Q: A tyrosine sits on a helix at the middle of this site, among leucines and charged side chains. The target is a RiboL-PSP-HEPN domain-containing protein from Pseudomonadota, and the design is an 87-residue minibinder.

Target: MSFYQRIDNAIEICRQHVNQLDPTNIKDKELETYLVAGLVVLIVSEYEEYLESLFSKRADLCGDLHAANYIKKTLSQKFRSPDLSKINETLSRFDGVYKESFLNNIENSPEHAAWDSLMKARHAVVHKKGSLNLTFGELHQKYPLTKAVISQVESVLGVTS

Starting binder: MKKKKKKLSDFEKLKLVFSPLIKLALFFYENGNLDNAVDFFEFLKDFIKDFKEKGKYSKEDREFLKEFRKELKKEIKKFKKKKKKKK

Here is the predicted structure of the unmutated complex.
């Protein structure tokens, strides 16, 4: 089962429960926020793991086991809630052409905005300030757009997992 | 046609939200995302605390928030125990 299928299953579970809540009731709105926070953490967690695997596969293509292992360990320690700036930085460490190609295709797009909105939401969960201002409907709309960022990283690196 | 989204009891709302949160926690565990699961449940615990502090609540609402927070603490302890065991 792909990680997209795991995310889609979780979204459907939450959708069924959100549909039983009254969006105009303040208590129900707070309950929706809990479900949305859980989905945000899940989706970002799946994306973190998958992006790390893509960069790891790219590192493995160098053909040096010890160099690749060093890169992989470095990635796992630093790659959390990666906004597009972090993805760009990581791409440029492999090759500046990768960064340029990625930006040319994704910069200033709705997909860029959706990705950064998702990572901002993940940041809100970590800070524990109750500042998560994302409805389930908004997440449901934005999530499919974020897939383009993943596809673009795959295309630029020439790897899939 | 049945319109369930018109009104739910506080107990029904607790079960409605808690069940999918447990399923999400299982997804975190199965994918090795224990740190993210802890972050999420700490967020929920602290969010409920802040929500309680900011307003006036019925007795039923206080009991709902108290029980939900109690279950979150239990789940956080379970994930922290499993995280140490995996290390």
């Amino acid at each position: 089962m792909s990680f997209y299928q795991r995310i889609d299953n979780a979204i459907e579970i939450c959708r069924q429960h959100v549909n039983q809540l009254d969006p105009t009731n303040i208590k129900d709105k707070e309950l929706e926020t809990y479900l949305v926070a859980g989905l945000v953490v899940l989706i970002v967690s799946e994306y973190e793991e998958y992006l790390e695997s893509l960069f790891s596969k790219r590192a493995d293509l160098c053909g040096d086991l010890h160099a690749a292992n060093y890169i992989k360990k470095t990635l796992s320690q630093k790659f959390r809630s990666p906004d597009l700036s972090k993805i760009n930085e990581t791409l440029s460490r492999f090759d500046g052409v990768y960064k340029e190609s990625f930006l040319n295709n994704i910069e200033n797009s709705p997909e860029h905005a959706a990705w950064d909105s998702l990572m901002k939401a993940r940041h809100a969960v970590v800070h524990k300030k109750g500042s998560l201002n994302l409805t389930f409907g908004e997440l449901h709309q934005k999530y499919p757009l974020t897939k383009a960022v993943i596809s673009q990283v795959e295309s630029v690196l020439g790897v899939t997992s | 046609m049945k319109k369930k989204k018109k009104k739910l009891s506080d107990f029904e709302k607790l079960k409605l939200v808690f069940s999918p949160l447990i399923k999400l926690a299982l997804f975190f565990y199965e994918n090795g995302n224990l740190d993210n699961a802890v972050d999420f449940f700490e967020f929920l615990k602290d969010f409920i605390k802040d929500f309680k502090e900011k307003g006036k609540y019925s007795k039923e609402d206080r009991e709902f928030l108290k029980e939900f927070r109690k279950e979150l603490k239990k789940e956080i302890k379970k994930f922290k125990k499993k995280k140490k065991k995996k290390k």

What kind of evidence is there?

A: Every structure and binding outcome here is computed, and none is an experimental measurement. Each variant is compared with the baseline, the best design so far.

Q: What does D61N do in the binder's third helix?

A: It scores below the starting design. It removes a negative charge, but neither version is placed reliably on the target, so contacts offer no explanation.

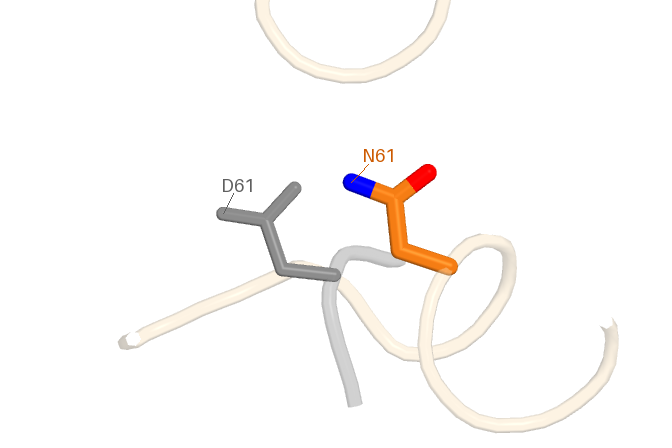
D61N in overlay, with the old side chain gray and the new one orange; target residues, blue in the close-ups, are too distant to appear here. Each close-up shows one of several predicted models, with close polar atoms joined by dashes; the description keeps to bonds found in a majority of the models.

Q: And F28Y, in the first helix?

A: It comes out behind in the prediction. The ring gains a hydroxyl, and the binder's placement stays uncertain.

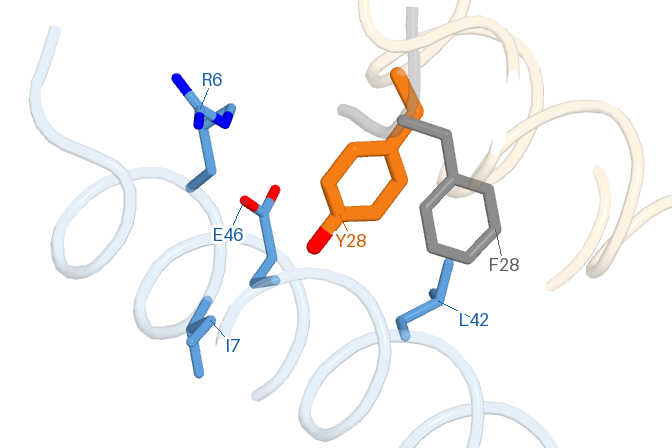
F28Y in overlay, beside target R6, I7, L42 and E46.

Q: What about P20I in the same helix?

A: It scores about level with the baseline, so proline stays. Isoleucine restores a backbone NH for helical hydrogen bonding, but no clear binding mode emerges.

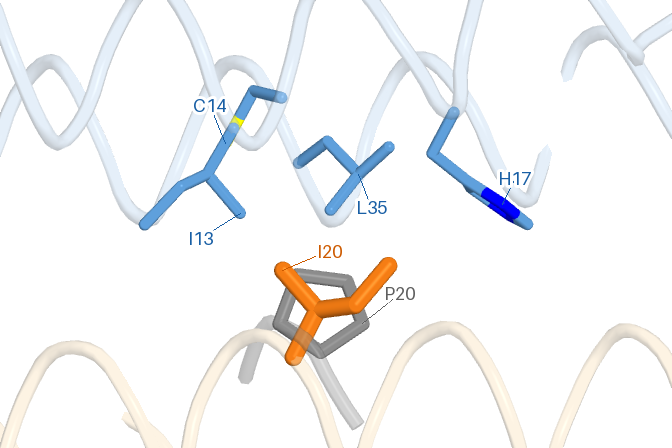
P20I with target I13, C14, H17 and L35.

Q: How does N36S fare in the second helix?

A: It is expected to hurt. Serine is a shorter polar side chain, though without a dependable complex no lost contact can be named.

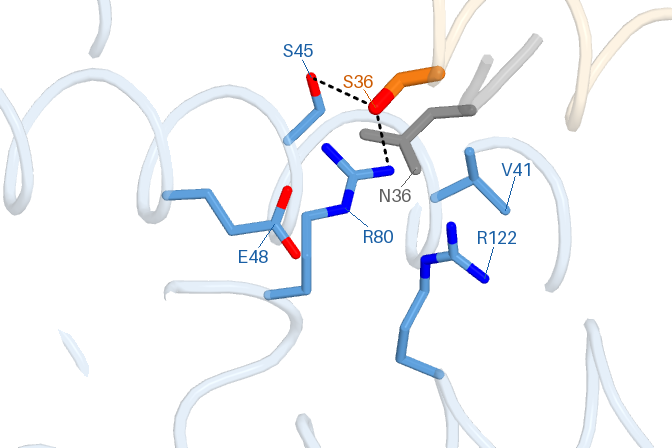
N36S with target V41, S45, E48, R80 and R122.

Q: And I48A, further along that helix?

A: That variant is inferior by the score. Alanine removes hydrophobic bulk, and the docking remains unresolved.

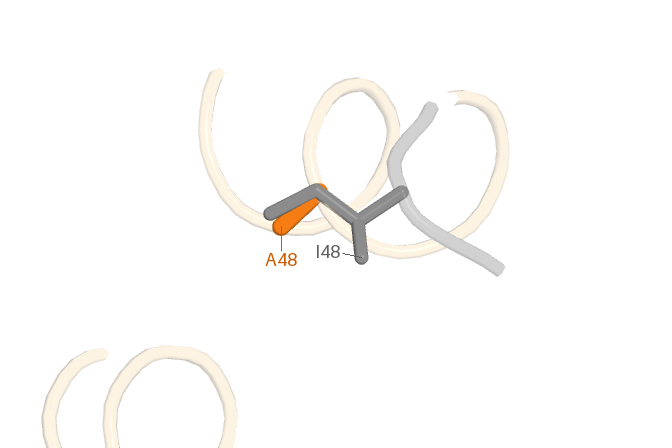
I48A in overlay, with no target residue close enough to draw.

Q: What if I48V comes with the loop substitutions K4V and S58Q?

A: Together they score below the baseline. There is still no trustworthy interface, and their effects cannot be separated.

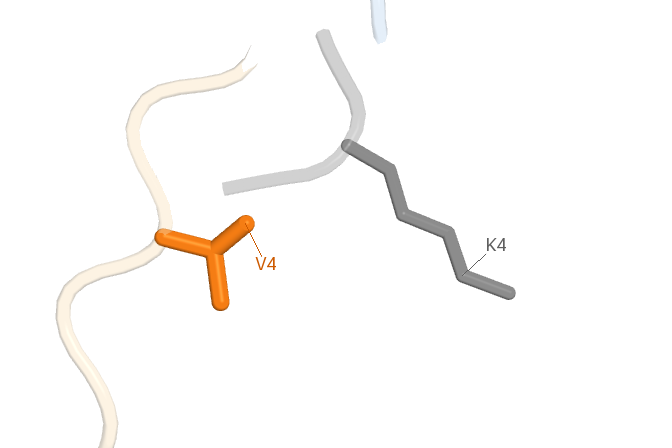
K4V in overlay, with no target residue nearby.

Q: What happens with V17F in the first helix?

A: The prediction puts it behind. An aromatic ring may be too bulky in place of valine, but the placement is too uncertain to confirm that.

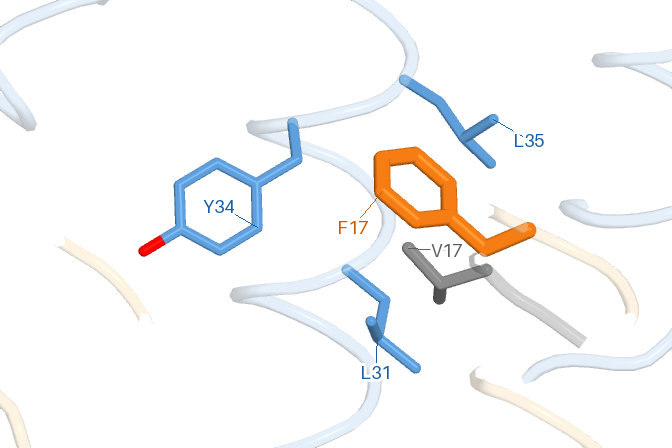
V17F with target L31, Y34 and L35.

Q: And V17I, with K4E in a loop and D50F in the second helix?

A: This combination is expected to hurt. It enlarges the valine, reverses one charge and replaces another with a ring, without settling where the binder sits.

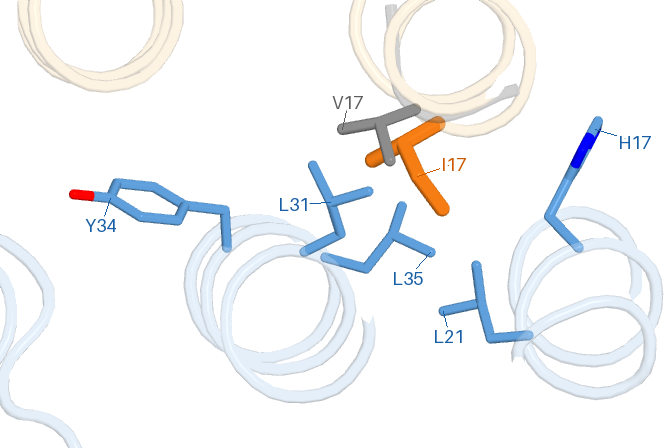
V17I with target H17, L21, L31, Y34 and L35.

Q: How about L16N and N31K in the first helix, plus D39A in the second?

A: The trio is inferior by the score, so the starting design remains the baseline. A hydrophobic side chain goes and the net charge rises, but no reliable contacts show which matters.

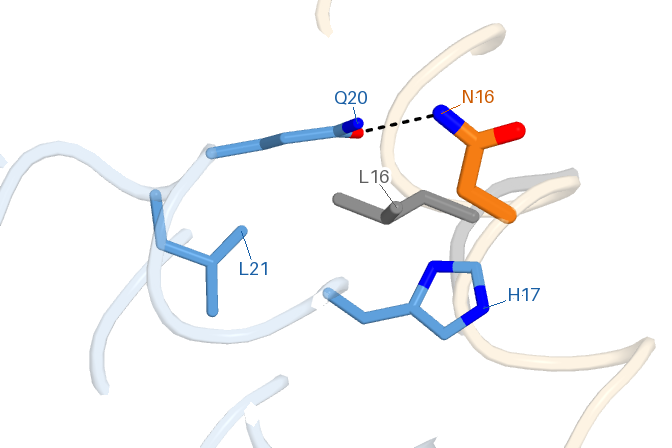
L16N with target H17, Q20 and L21.

Q: What does L8M do, in the loop before the first helix?

A: It comes out ahead in the prediction and is carried forward. The binder now has a credible position on the target, with the flexible M8 just grazing target Q20. So light a touch does not by itself explain the gain.

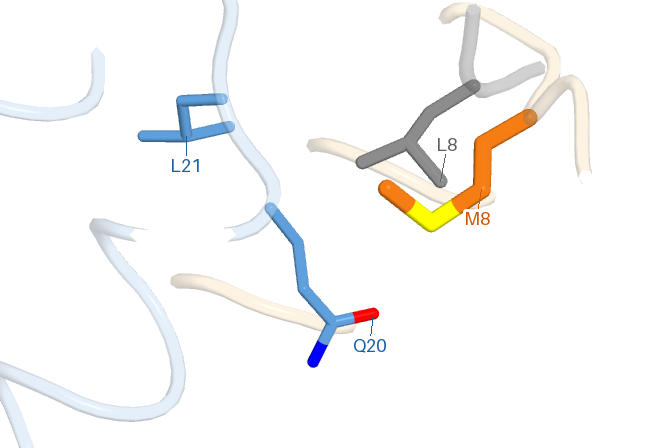
L8M with target Q20 and L21.

Q: On that baseline, what about F40V in the second helix?

A: It scores far above the baseline and is kept. Binder F40 rests against target G38 and V41, whereas V40 only brushes V41. Elsewhere, binder L24 gains packing against target L42, binder D50 hydrogen-bonds to the central tyrosine, target Y34, and binder K54 makes a backbone hydrogen bond to target K27. Binder L21 loses contact with target Y34 and L35, and binder N36 loses its hydrogen bond to target E48.

A plausible reading is that the large ring props the helices apart, and valine lets the surrounding surfaces settle together. A side chain can touch the target and still be in the way.

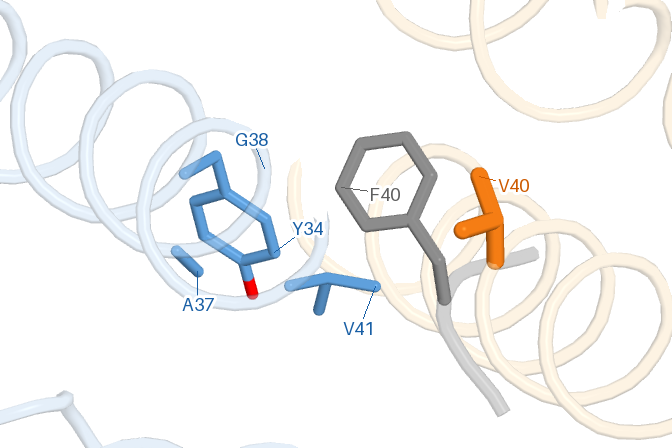
F40V with target Y34, A37, G38 and V41.

Q: What follows from N36R, one helical turn away?

A: It comes out far behind in the prediction. Binder N36 hydrogen-bonds to target S45 and R122; with arginine, the binder no longer has a well-defined placement. A long cation probably fits poorly beside R122. Since serine also scores below asparagine, both reach and charge may matter.

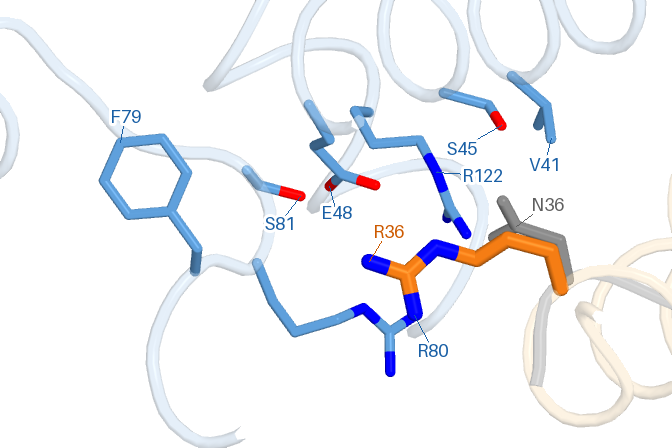
R36 of N36R overlaid near target V41, S45, E48, R80 and R122.

Q: And D10E in the first helix?

A: It is expected to hurt greatly. Either acid forms a salt bridge with target K27, but the variant loses binder K54's backbone hydrogen bond to that lysine and the salt bridge between binder D46 and target K128. The extra methylene may preserve the local pairing at the cost of shifting the binder.

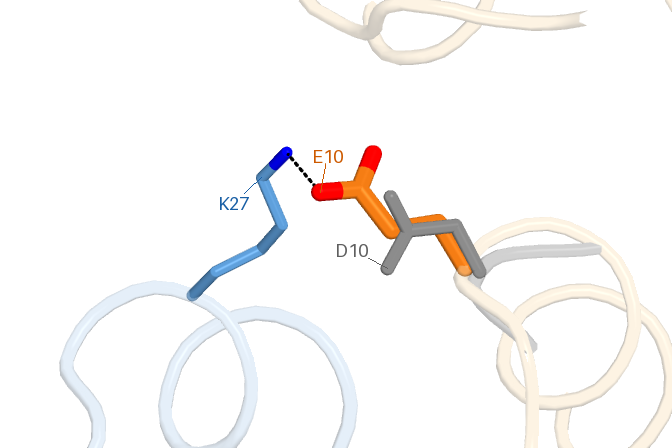
D10E with target K27.

Q: What about N33K in the loop between the first two helices, with F47M and D50K in the second?

A: This variant is superior by the score, and all three substitutions join the baseline. Binder K33 keeps the hydrogen bond that N33 makes to target S45 and adds a salt bridge to target E49. M47 lies against target L31 and Y34, as F47 does. K50 trades the aspartate's hydrogen bond to target Y34 for a salt bridge with target E30.

Binder L21 regains target Y34, and binder N36 now also leans on target V41. Packing is lost between binder K13 and target L31, and between binder F51 and target Y34. Pairing lysines with the target's acids plausibly helps, but no substitution can take the credit alone.

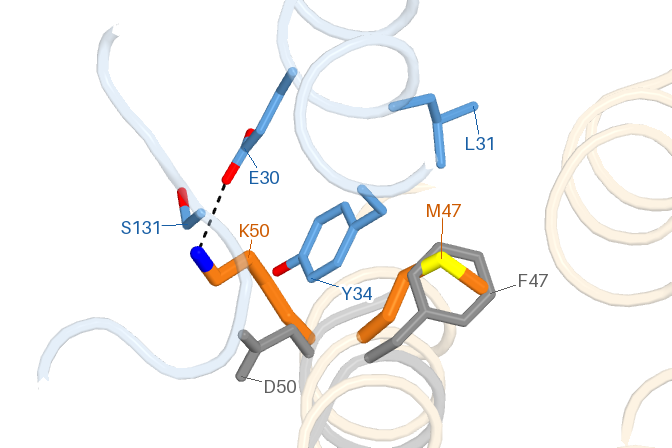
F47M and D50K with target E30, L31, Y34 and S131.

Q: How do V17L, N36S and F68W fare, one in each helix?

A: They score far below the baseline and are dropped. In the baseline, binder V17 nestles against target L31 and L35, binder N36 touches target V41 while hydrogen-bonding to S45 and R122, and binder F68 has no consistent target contact. The variant cannot be placed with confidence. Leucine may crowd its patch and serine may fall short of its partners, in line with earlier variants at those positions, but tryptophan could also contribute.

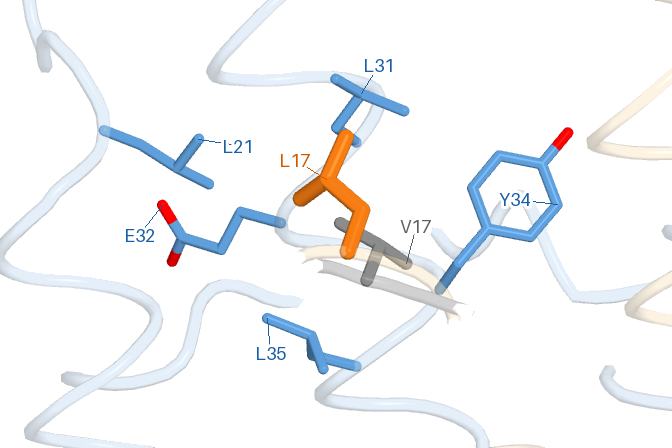
V17L overlaid near target L21, L31, E32, Y34 and L35.

Q: Which design is best overall?

A: The one carrying L8M, N33K, F40V, F47M and D50K. It scores far above the start and has a confidently predicted interface.

Final binder: MKKKKKKMSDFEKLKLVFSPLIKLALFFYENGKLDNAVDVFEFLKDMIKKFKEKGKYSKEDREFLKEFRKELKKEIKKFKKKKKKKK

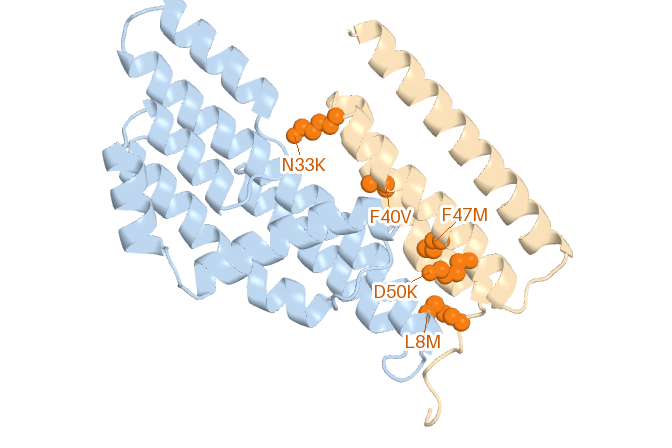
The final complex, with the target pale blue, the binder pale orange and the substituted side chains as orange spheres.

Q: What does this target want from a binder?

A: The predictions favor a hydrophobic face built from two helices. On the first, binder L16 and P20 meet target H17, binder V17 covers target L31 and L35, and binder L24 and F28 cover the stretch from target G38 to S45. Binder L21, F43 and M47 gather around target Y34, with binder F51 against target L31. Binder position 40 favors a small valine over phenylalanine, and loop position 8 favors methionine over leucine.

Around that face, the modelled interface pairs complementary polar groups. Binder D10 and D39 meet target K27 and R122, respectively. Binder K13 pairs with target D28, binder K33 with target E49, and binder K50 and K54 with target E30. The neutral amide of binder N36 links target S45 and R122.

The predictions argue against enlarging binder V17, adding a hydroxyl to F28, lengthening D10, or replacing N36 with serine or arginine. Even a substitution that keeps its own contact can be expected to hurt when contacts elsewhere give way.